Q: The target is a NERD domain-containing protein from Cytobacillus solani, possibly a single domain of it: MRPQEIVEKIVKISKQFMKEQLSSYELKKVIKTLINRHVPESFDALAYFKIPETDVITGVQCKECEVFGMERIHGTWYCPSCKAKNKDAHIQAINDYFLIINTTITNKKLCEFLHLTSPYIASRLLTKMNLPFTGTKKGRVYKQKH

The starting design is a minibinder of 72 residues: MPNYTKEEALAIVLALPQGVYEMLAEAWLRQNGINEDDVDYGDLDDNEEFLRWVVENRDEYAAKVAELEAAQ

This is the structural model for those sequences.
């Protein structure tokens, strides 16, 4: 298959999914494919596909069963569907946020995206990832590592 | 609560807000020189000494969490 034909098929598949809620996994695959075909690094997938941010599936995805909705319980992520535990499941979710939604994130946005009720836990997760930031307190904005 | 069982302590600890629990567990591990990456927090929930320490210190750490969360 020629490179131009691959791009055309990706665009057609993406248009097919534009009417429905895309999973973060499916959108990530499309974005990685486009980047590997020499699309600019600052590609805004939601704007390109005309997907409102509210249509993106949120929550922490279970690595074992791929279901979204892991719960933060006593220092780990617990999957209510398959009962798997993973201390680091938020890392992939945060990297997916940076890839799909925005290269910057606030504490409030992280709580919403990971379904966390504790701003302290969100702050702890962001700090442990050693993300660069600007601003102070409720104005603090964390940035993707390069 | 000087007159409580391990089971009563566990019930109190399990009812804590998750942020308060995480700060207490982190503080316990630090005080004991334990790297949190080397421990399953569930093992702490079986430790009577930890549970009683959490019960005795929960109000202080709840106040600390509330202060930090107000700054977010």
């Amino acid at each position: 298959m020629r490179p131009q034909e691959i791009v055309e098929k990706i665009v057609k598949i993406s248009k097919q999914f534009m009417k429905e809620q895309l999973s973060s996994y499916e959108l990530k695959k499309v974005i990685k494919t486009l980047i590997n075909r020499h699309v600019p690094e600052s590609f805004d997938a939601l704007a390109y596909f005309k997907i409102p941010e509210t249509d993106v599936i949120t929550g922490v995805q279970c690595k074992e069963c791929e279901v979204f909705g892991m719960e933060r319980i006593h220092g780990t992520w617990y999957c209510p569907s398959c009962k798997a535990k993973n201390k680091d499941a938020h890392i992939q979710a945060i990297n997916d946020y940076f890839l799909i939604i925005n290269t910057t994130i606030t504490n409030k946005k992280l709580c919403e995206f990971l379904h966390l009720t504790s701003p302290y836990i969100a702050s702890r997760l962001l700090t442990k990832m050693n993300l660069p930031f600007t601003g102070t307190k409720k104005g603090r904005v964390y940035k993707q590592k390069h | 609560m000087p007159n409580y069982t391990k089971e009563e302590a566990l019930a109190i600890v399990l009812a804590l807000p998750q942020g308060v629990y995480e700060m207490l567990a982190e503080a316990w591990l630090r005080q004991n020189g334990i790297n949190e990456d080397d421990v399953d927090y569930g093992d702490l929930d079986d430790n009577e000494e930890f549970l009683r320490w959490v019960v005795e210190n929960r109000d202080e750490y709840a106040a600390k969490v509330a202060e930090l969360e107000a700054a977010q």

Where do they meet?

A: The site includes the target's R72 to G75 stretch, K87, and the region from S118 to K128. It is rich in positive charge, which the binder meets with E22, E36 and D37, while other binder side chains rest against the rings of target H74 and Y120. All structures and binding outcomes here are computed predictions, not measurements.

Q: In the first trial, does binding go down after the binder mutation Q18S?

A: Yes, predicted binding drops sharply against the baseline, the best design so far, which here is the starting one. In helix 2, Q18 hydrogen bonds to the backbone of target H74. Serine only grazes target R72, G75 and R124, and the pose shifts. It is probably too short to hold that bond.

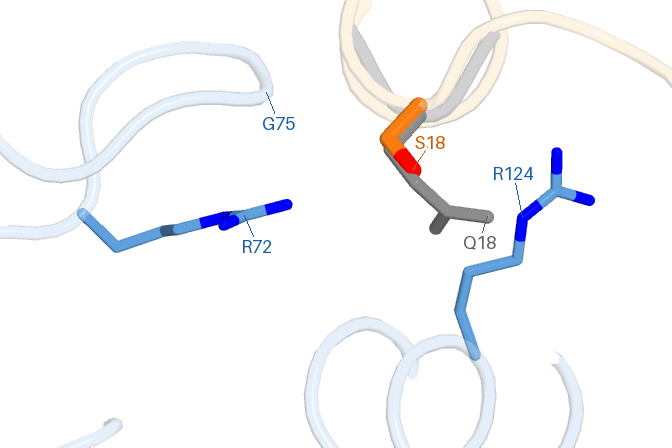
Q18S near target R72, G75 and R124, with the old binder laid onto the new pose, the old side chain gray, the new one orange and target residues blue. Dashes in these pictures mark polar contacts in a single prediction; the text counts only contacts that most of the models share.

Q: How does G19W compare with the baseline in affinity?

A: It is predicted to fall far short. G19, in helix 2, lightly touches target S118, Y120 and I121. With tryptophan, no reliable pose emerges, which suggests there is too little room for a large ring.

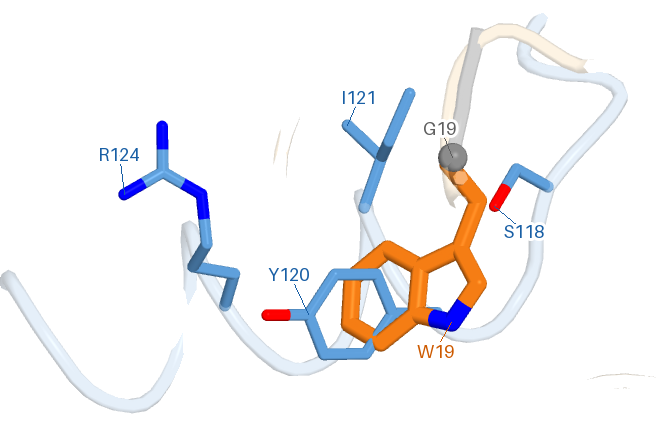
G19W laid onto the earlier pose, beside target S118, Y120, I121 and R124.

Q: Is E36R an improvement?

A: No, it is a large step backward in predicted binding. The binder's loop residue E36 forms salt bridges with target R124 and K128, and its backbone hydrogen bonds to target K87. The arginine variant cannot be placed with confidence, plausibly because it brings positive charge to a positive patch.

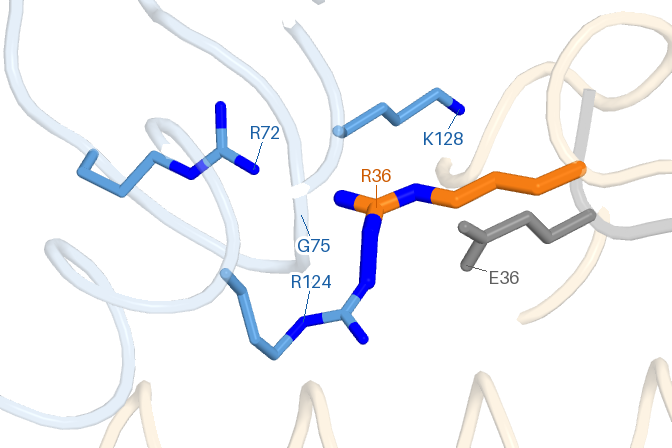
E36R with target R72, G75, R124 and K128.

Q: E22P: keep or toss?

A: Toss; modelled binding worsens greatly. From helix 2, E22 pairs with the charges of target R72 and R124 and lies against G75 and I121. The variant has no dependable pose. Proline removes the charge and tends to disrupt helices, and either could be responsible.

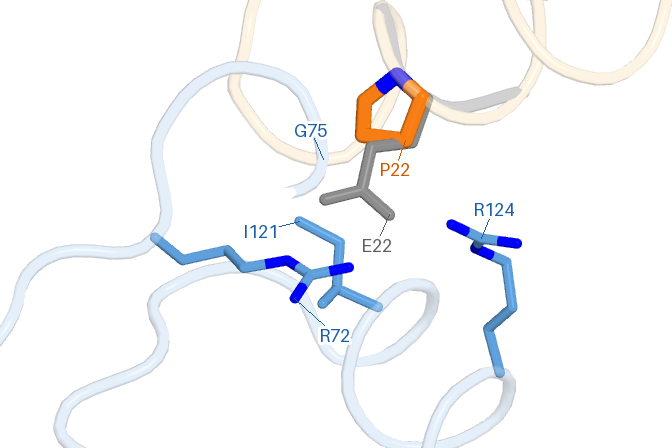
E22P laid onto the earlier pose, among target R72, G75, I121 and R124.

Q: Does binding go down after L14Y?

A: No, it is predicted to stay about level, so the baseline stands. L14, in helix 1, only brushes target H74, whereas tyrosine settles against it. The closer contact brings no evident gain.

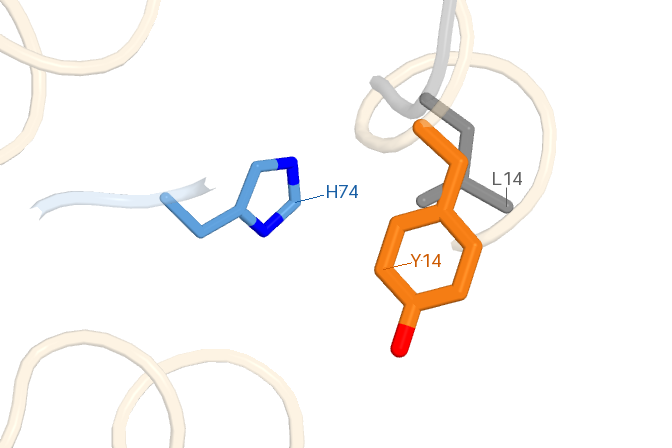
L14Y beside target H74.

Q: How does Q18N measure up to the baseline?

A: Its computed affinity falls short. Asparagine keeps the amide but is one carbon shorter, and it hydrogen bonds to the target backbone at R72 instead of H74. The reach of the amide seems to matter.

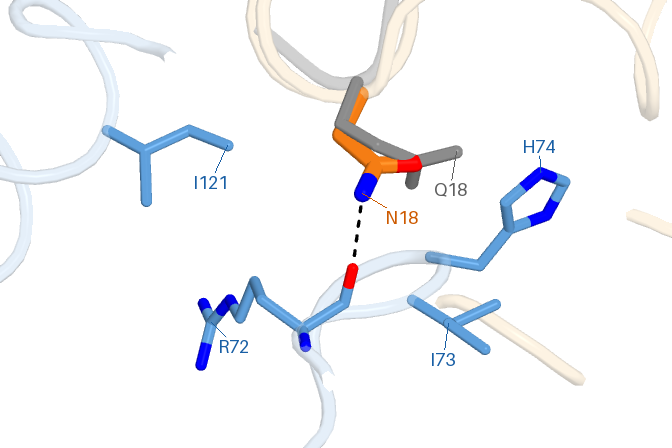
Q18N with target R72, I73, H74 and I121.

Q: Does E36W improve on the baseline?

A: No, the prediction is a step backward. The binder adopts a different pose, with tryptophan against target C111 and P119 in place of glutamate's links to K87, R124 and K128. The large hydrophobic ring may favor another surface over the charged patch.

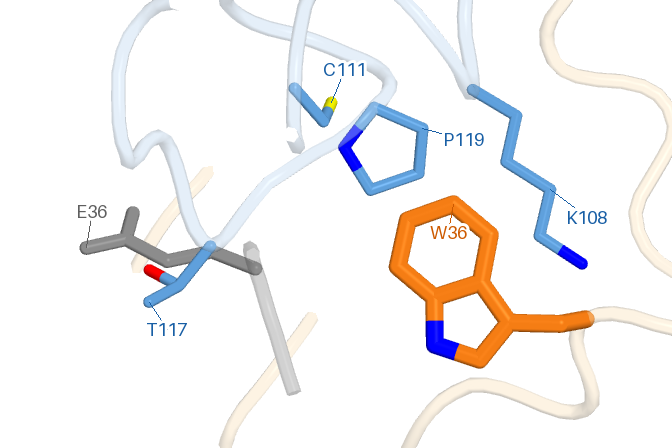
E36W near target K108, C111, T117 and P119, with the old binder laid onto the new pose.

Q: Keep or toss E36A?

A: Either, as expected binding hardly changes, and the baseline retains E36. Alanine preserves the backbone hydrogen bond to target K87 but gives up the salt bridges, and binder E26 loses its hydrogen bond to target Y120. The E36 salt bridges thus look dispensable, so arginine and tryptophan probably suffer for what they add.

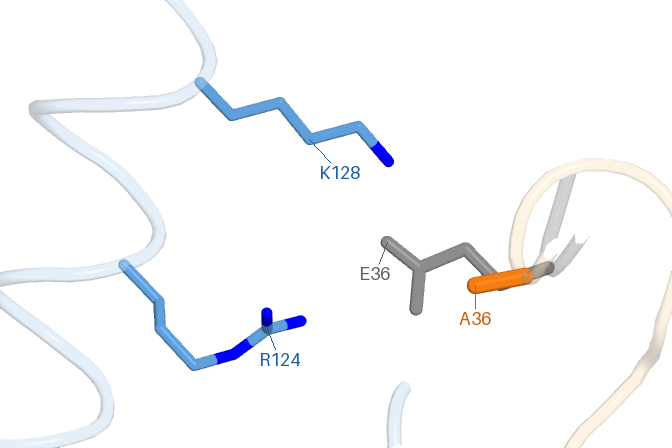
E36A with target R124 and K128.

Q: After the E22F mutation, does binding fall?

A: Yes, it falls steeply in the prediction, and no trustworthy pose is found. Phenylalanine suits a helix better than proline does, yet it also cannot pair with target R72 and R124. Lost charge is a likely common cause, though bulk may contribute here.

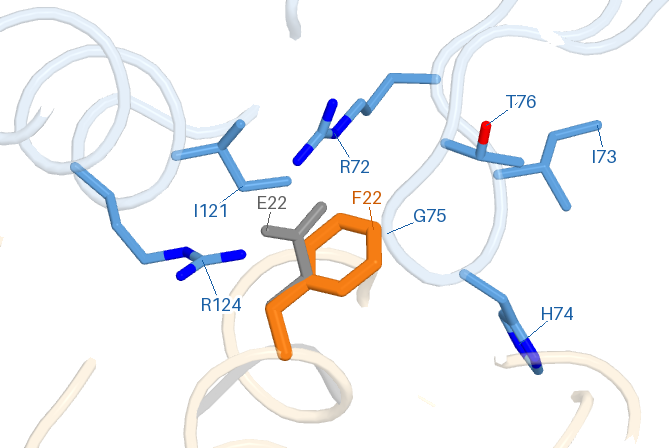
E22F laid onto the earlier pose, near target R72 to T76, I121 and R124.

Q: How does L14N compare with the baseline?

A: It outperforms it in predicted affinity and becomes the new baseline. Asparagine, like leucine, only skims target H74, and elsewhere binder Q72 stops resting against target N107. These contacts do not explain the gain.

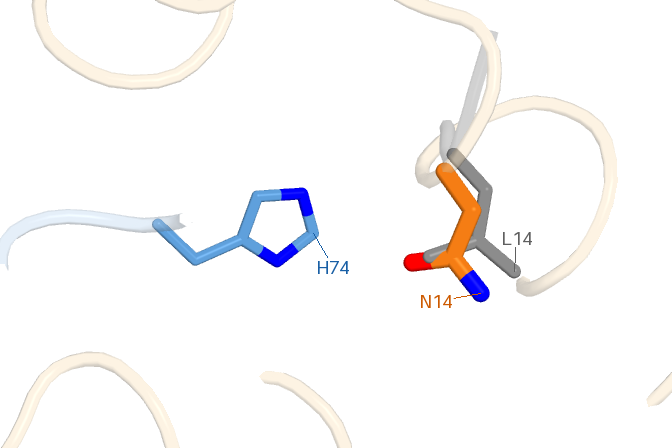
L14N beside target H74.

Q: With N14 carried forward, is Q18D an improvement?

A: No, it sets predicted binding back. In this baseline, Q18 lies against target I73 and bonds to the H74 backbone. Aspartate makes only glancing contact with target R72 and I121. Like serine and asparagine, it probably lacks the reach, and its side chain also has no hydrogen bond donor.

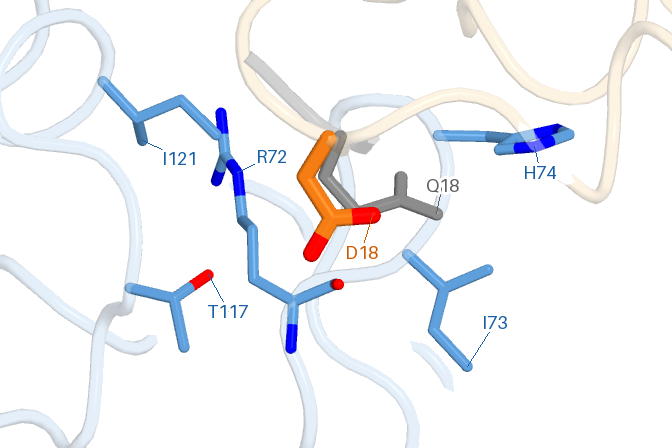
Q18D with target R72, I73, H74, T117 and I121.

Q: Y41F: keep or toss?

A: Keep; computed binding improves, and F41 joins N14 in the baseline. In helix 3, tyrosine sits against target H74 and G75, while phenylalanine sits against G75 and R124. Dropping the hydroxyl may let the ring lie more comfortably by the arginine, a common partner for aromatic rings.

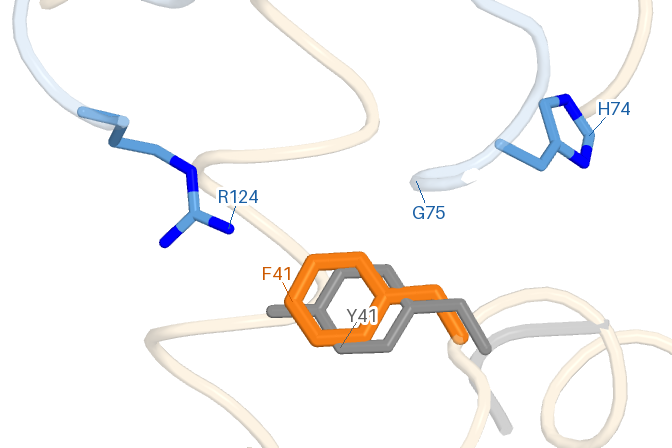
Y41F with target H74, G75 and R124.

Q: Does binding go down when E36K is added to that design?

A: Yes, it is predicted to go down. The salt bridges to target R124 and K128 give way to a positive charge close to R124. Binder F41 also loses its contact with that arginine, while binder E26 comes to rest against it. As with E36R, repulsion is a reasonable explanation.

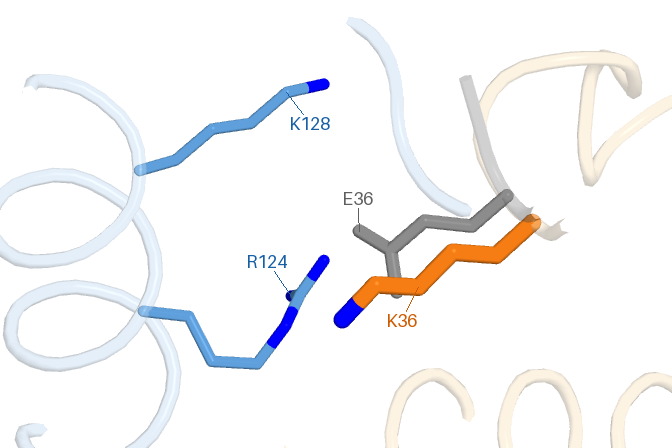
E36K with target R124 and K128.

Q: Where does E26M stand against the baseline?

A: Far below it in modelled affinity. Here E26, in helix 2, hydrogen bonds to target Y120 and forms a salt bridge with R124. Methionine can replace neither interaction, but the variant's pose is too uncertain to show whether that is the cause.

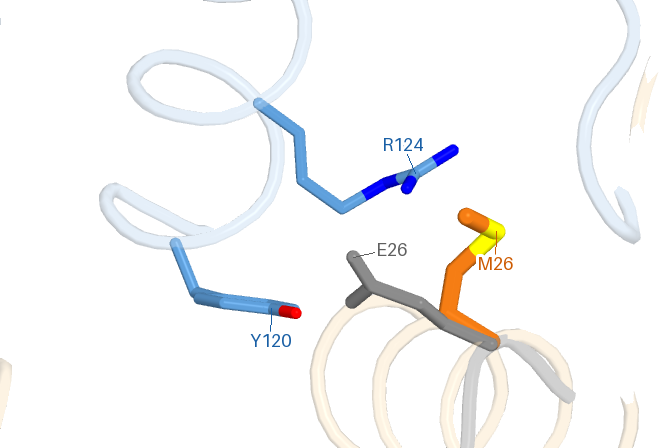
E26M laid onto the earlier pose, beside target Y120 and R124.

Q: Is G19F an improvement?

A: No, it is a major setback for predicted binding. Phenylalanine presses against target S118, Y120 and I121, which glycine scarcely reaches. In the binder's helix 4, however, L68 loses contact with target Y120, and E69 loses its packing against S118 and its bond to the Y120 backbone. The ring appears to make room at the expense of that helix, consistent with the G19W trial.

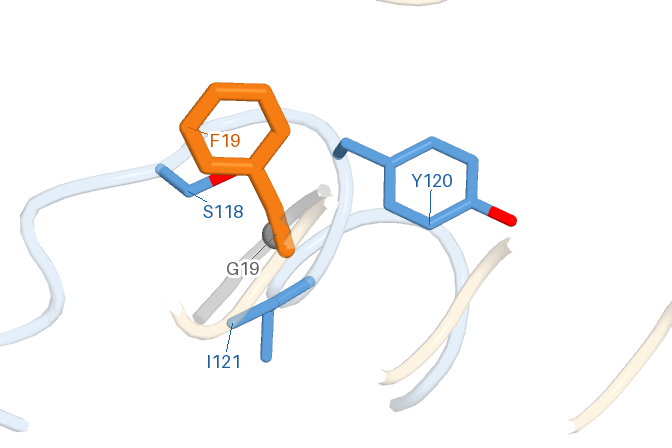
G19F with target S118, Y120 and I121.

Q: Keep or toss D37A?

A: Either; predicted binding is about the same, and D37 stays in the baseline. This loop residue trades a salt bridge with target K128 for a faint touch on K87, and binder E22 no longer lies against target G75. This salt bridge also seems to add little.

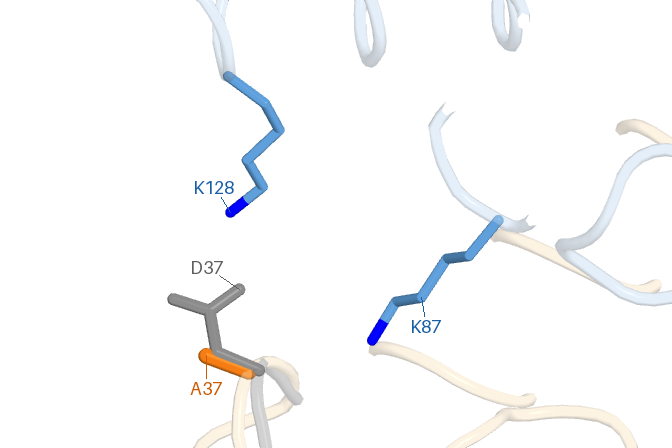
D37A with target K87 and K128.

Q: After E26L, does binding go down?

A: No, it stays roughly level in the prediction, leaving the baseline unchanged. Leucine gives up the hydrogen bond and salt bridge, and only grazes target Y120 and R124. Losing those bonds therefore cannot by itself account for E26M, and the contacts leave the difference unexplained.

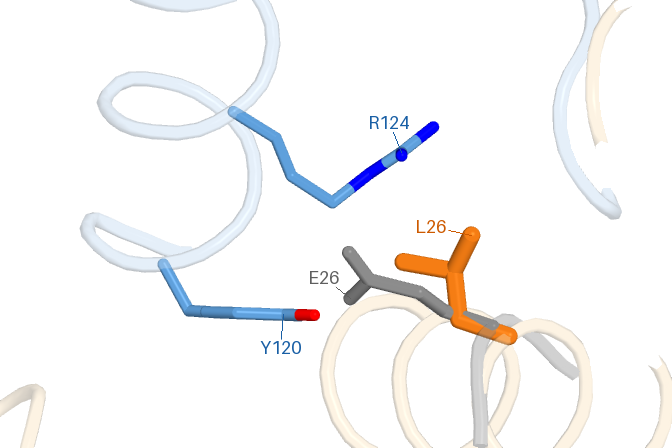
E26L with target Y120 and R124.

Q: Which design is best overall?

A: The one carrying L14N and Y41F, which is predicted to bind better than the start and has a confidently modelled interface: MPNYTKEEALAIVNALPQGVYEMLAEAWLRQNGINEDDVDFGDLDDNEEFLRWVVENRDEYAAKVAELEAAQ

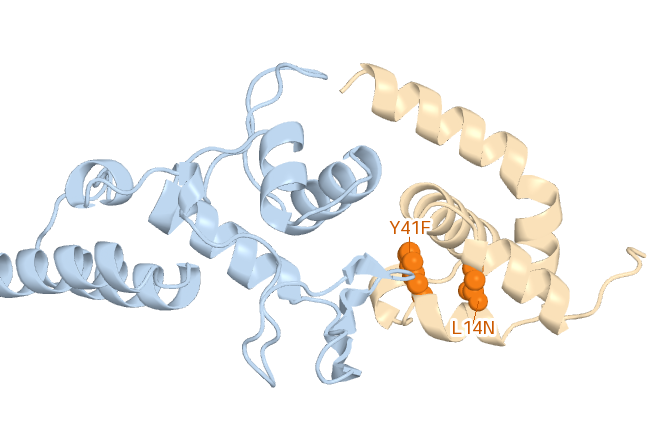
The whole final complex, with the target pale blue, the binder pale orange, and the side chains changed by L14N and Y41F as orange spheres.

Q: What does this target want from a binder?

A: The predictions favor a closely fitted helix 2: glutamine at binder position 18 to reach the target's H74 backbone, glycine at 19 where space appears tight, and glutamate at 22 to pair with target R72 and R124. They also prefer phenylalanine to tyrosine at 41, beside target G75 and R124, and asparagine at 14, for reasons that remain unclear.

Around these, binder Y21, G42 and D45 engage target H74, while binder M23, L68 and E69 gather around target Y120, though no trial tests those positions directly. The binder's acidic side chains at 26, 36 and 37 look individually replaceable, by leucine at 26 and by alanine at the other two.

The predictions argue against shorter side chains at 18, large aromatic rings at 19, proline or phenylalanine at 22, methionine at 26, and tryptophan or a positive charge at 36.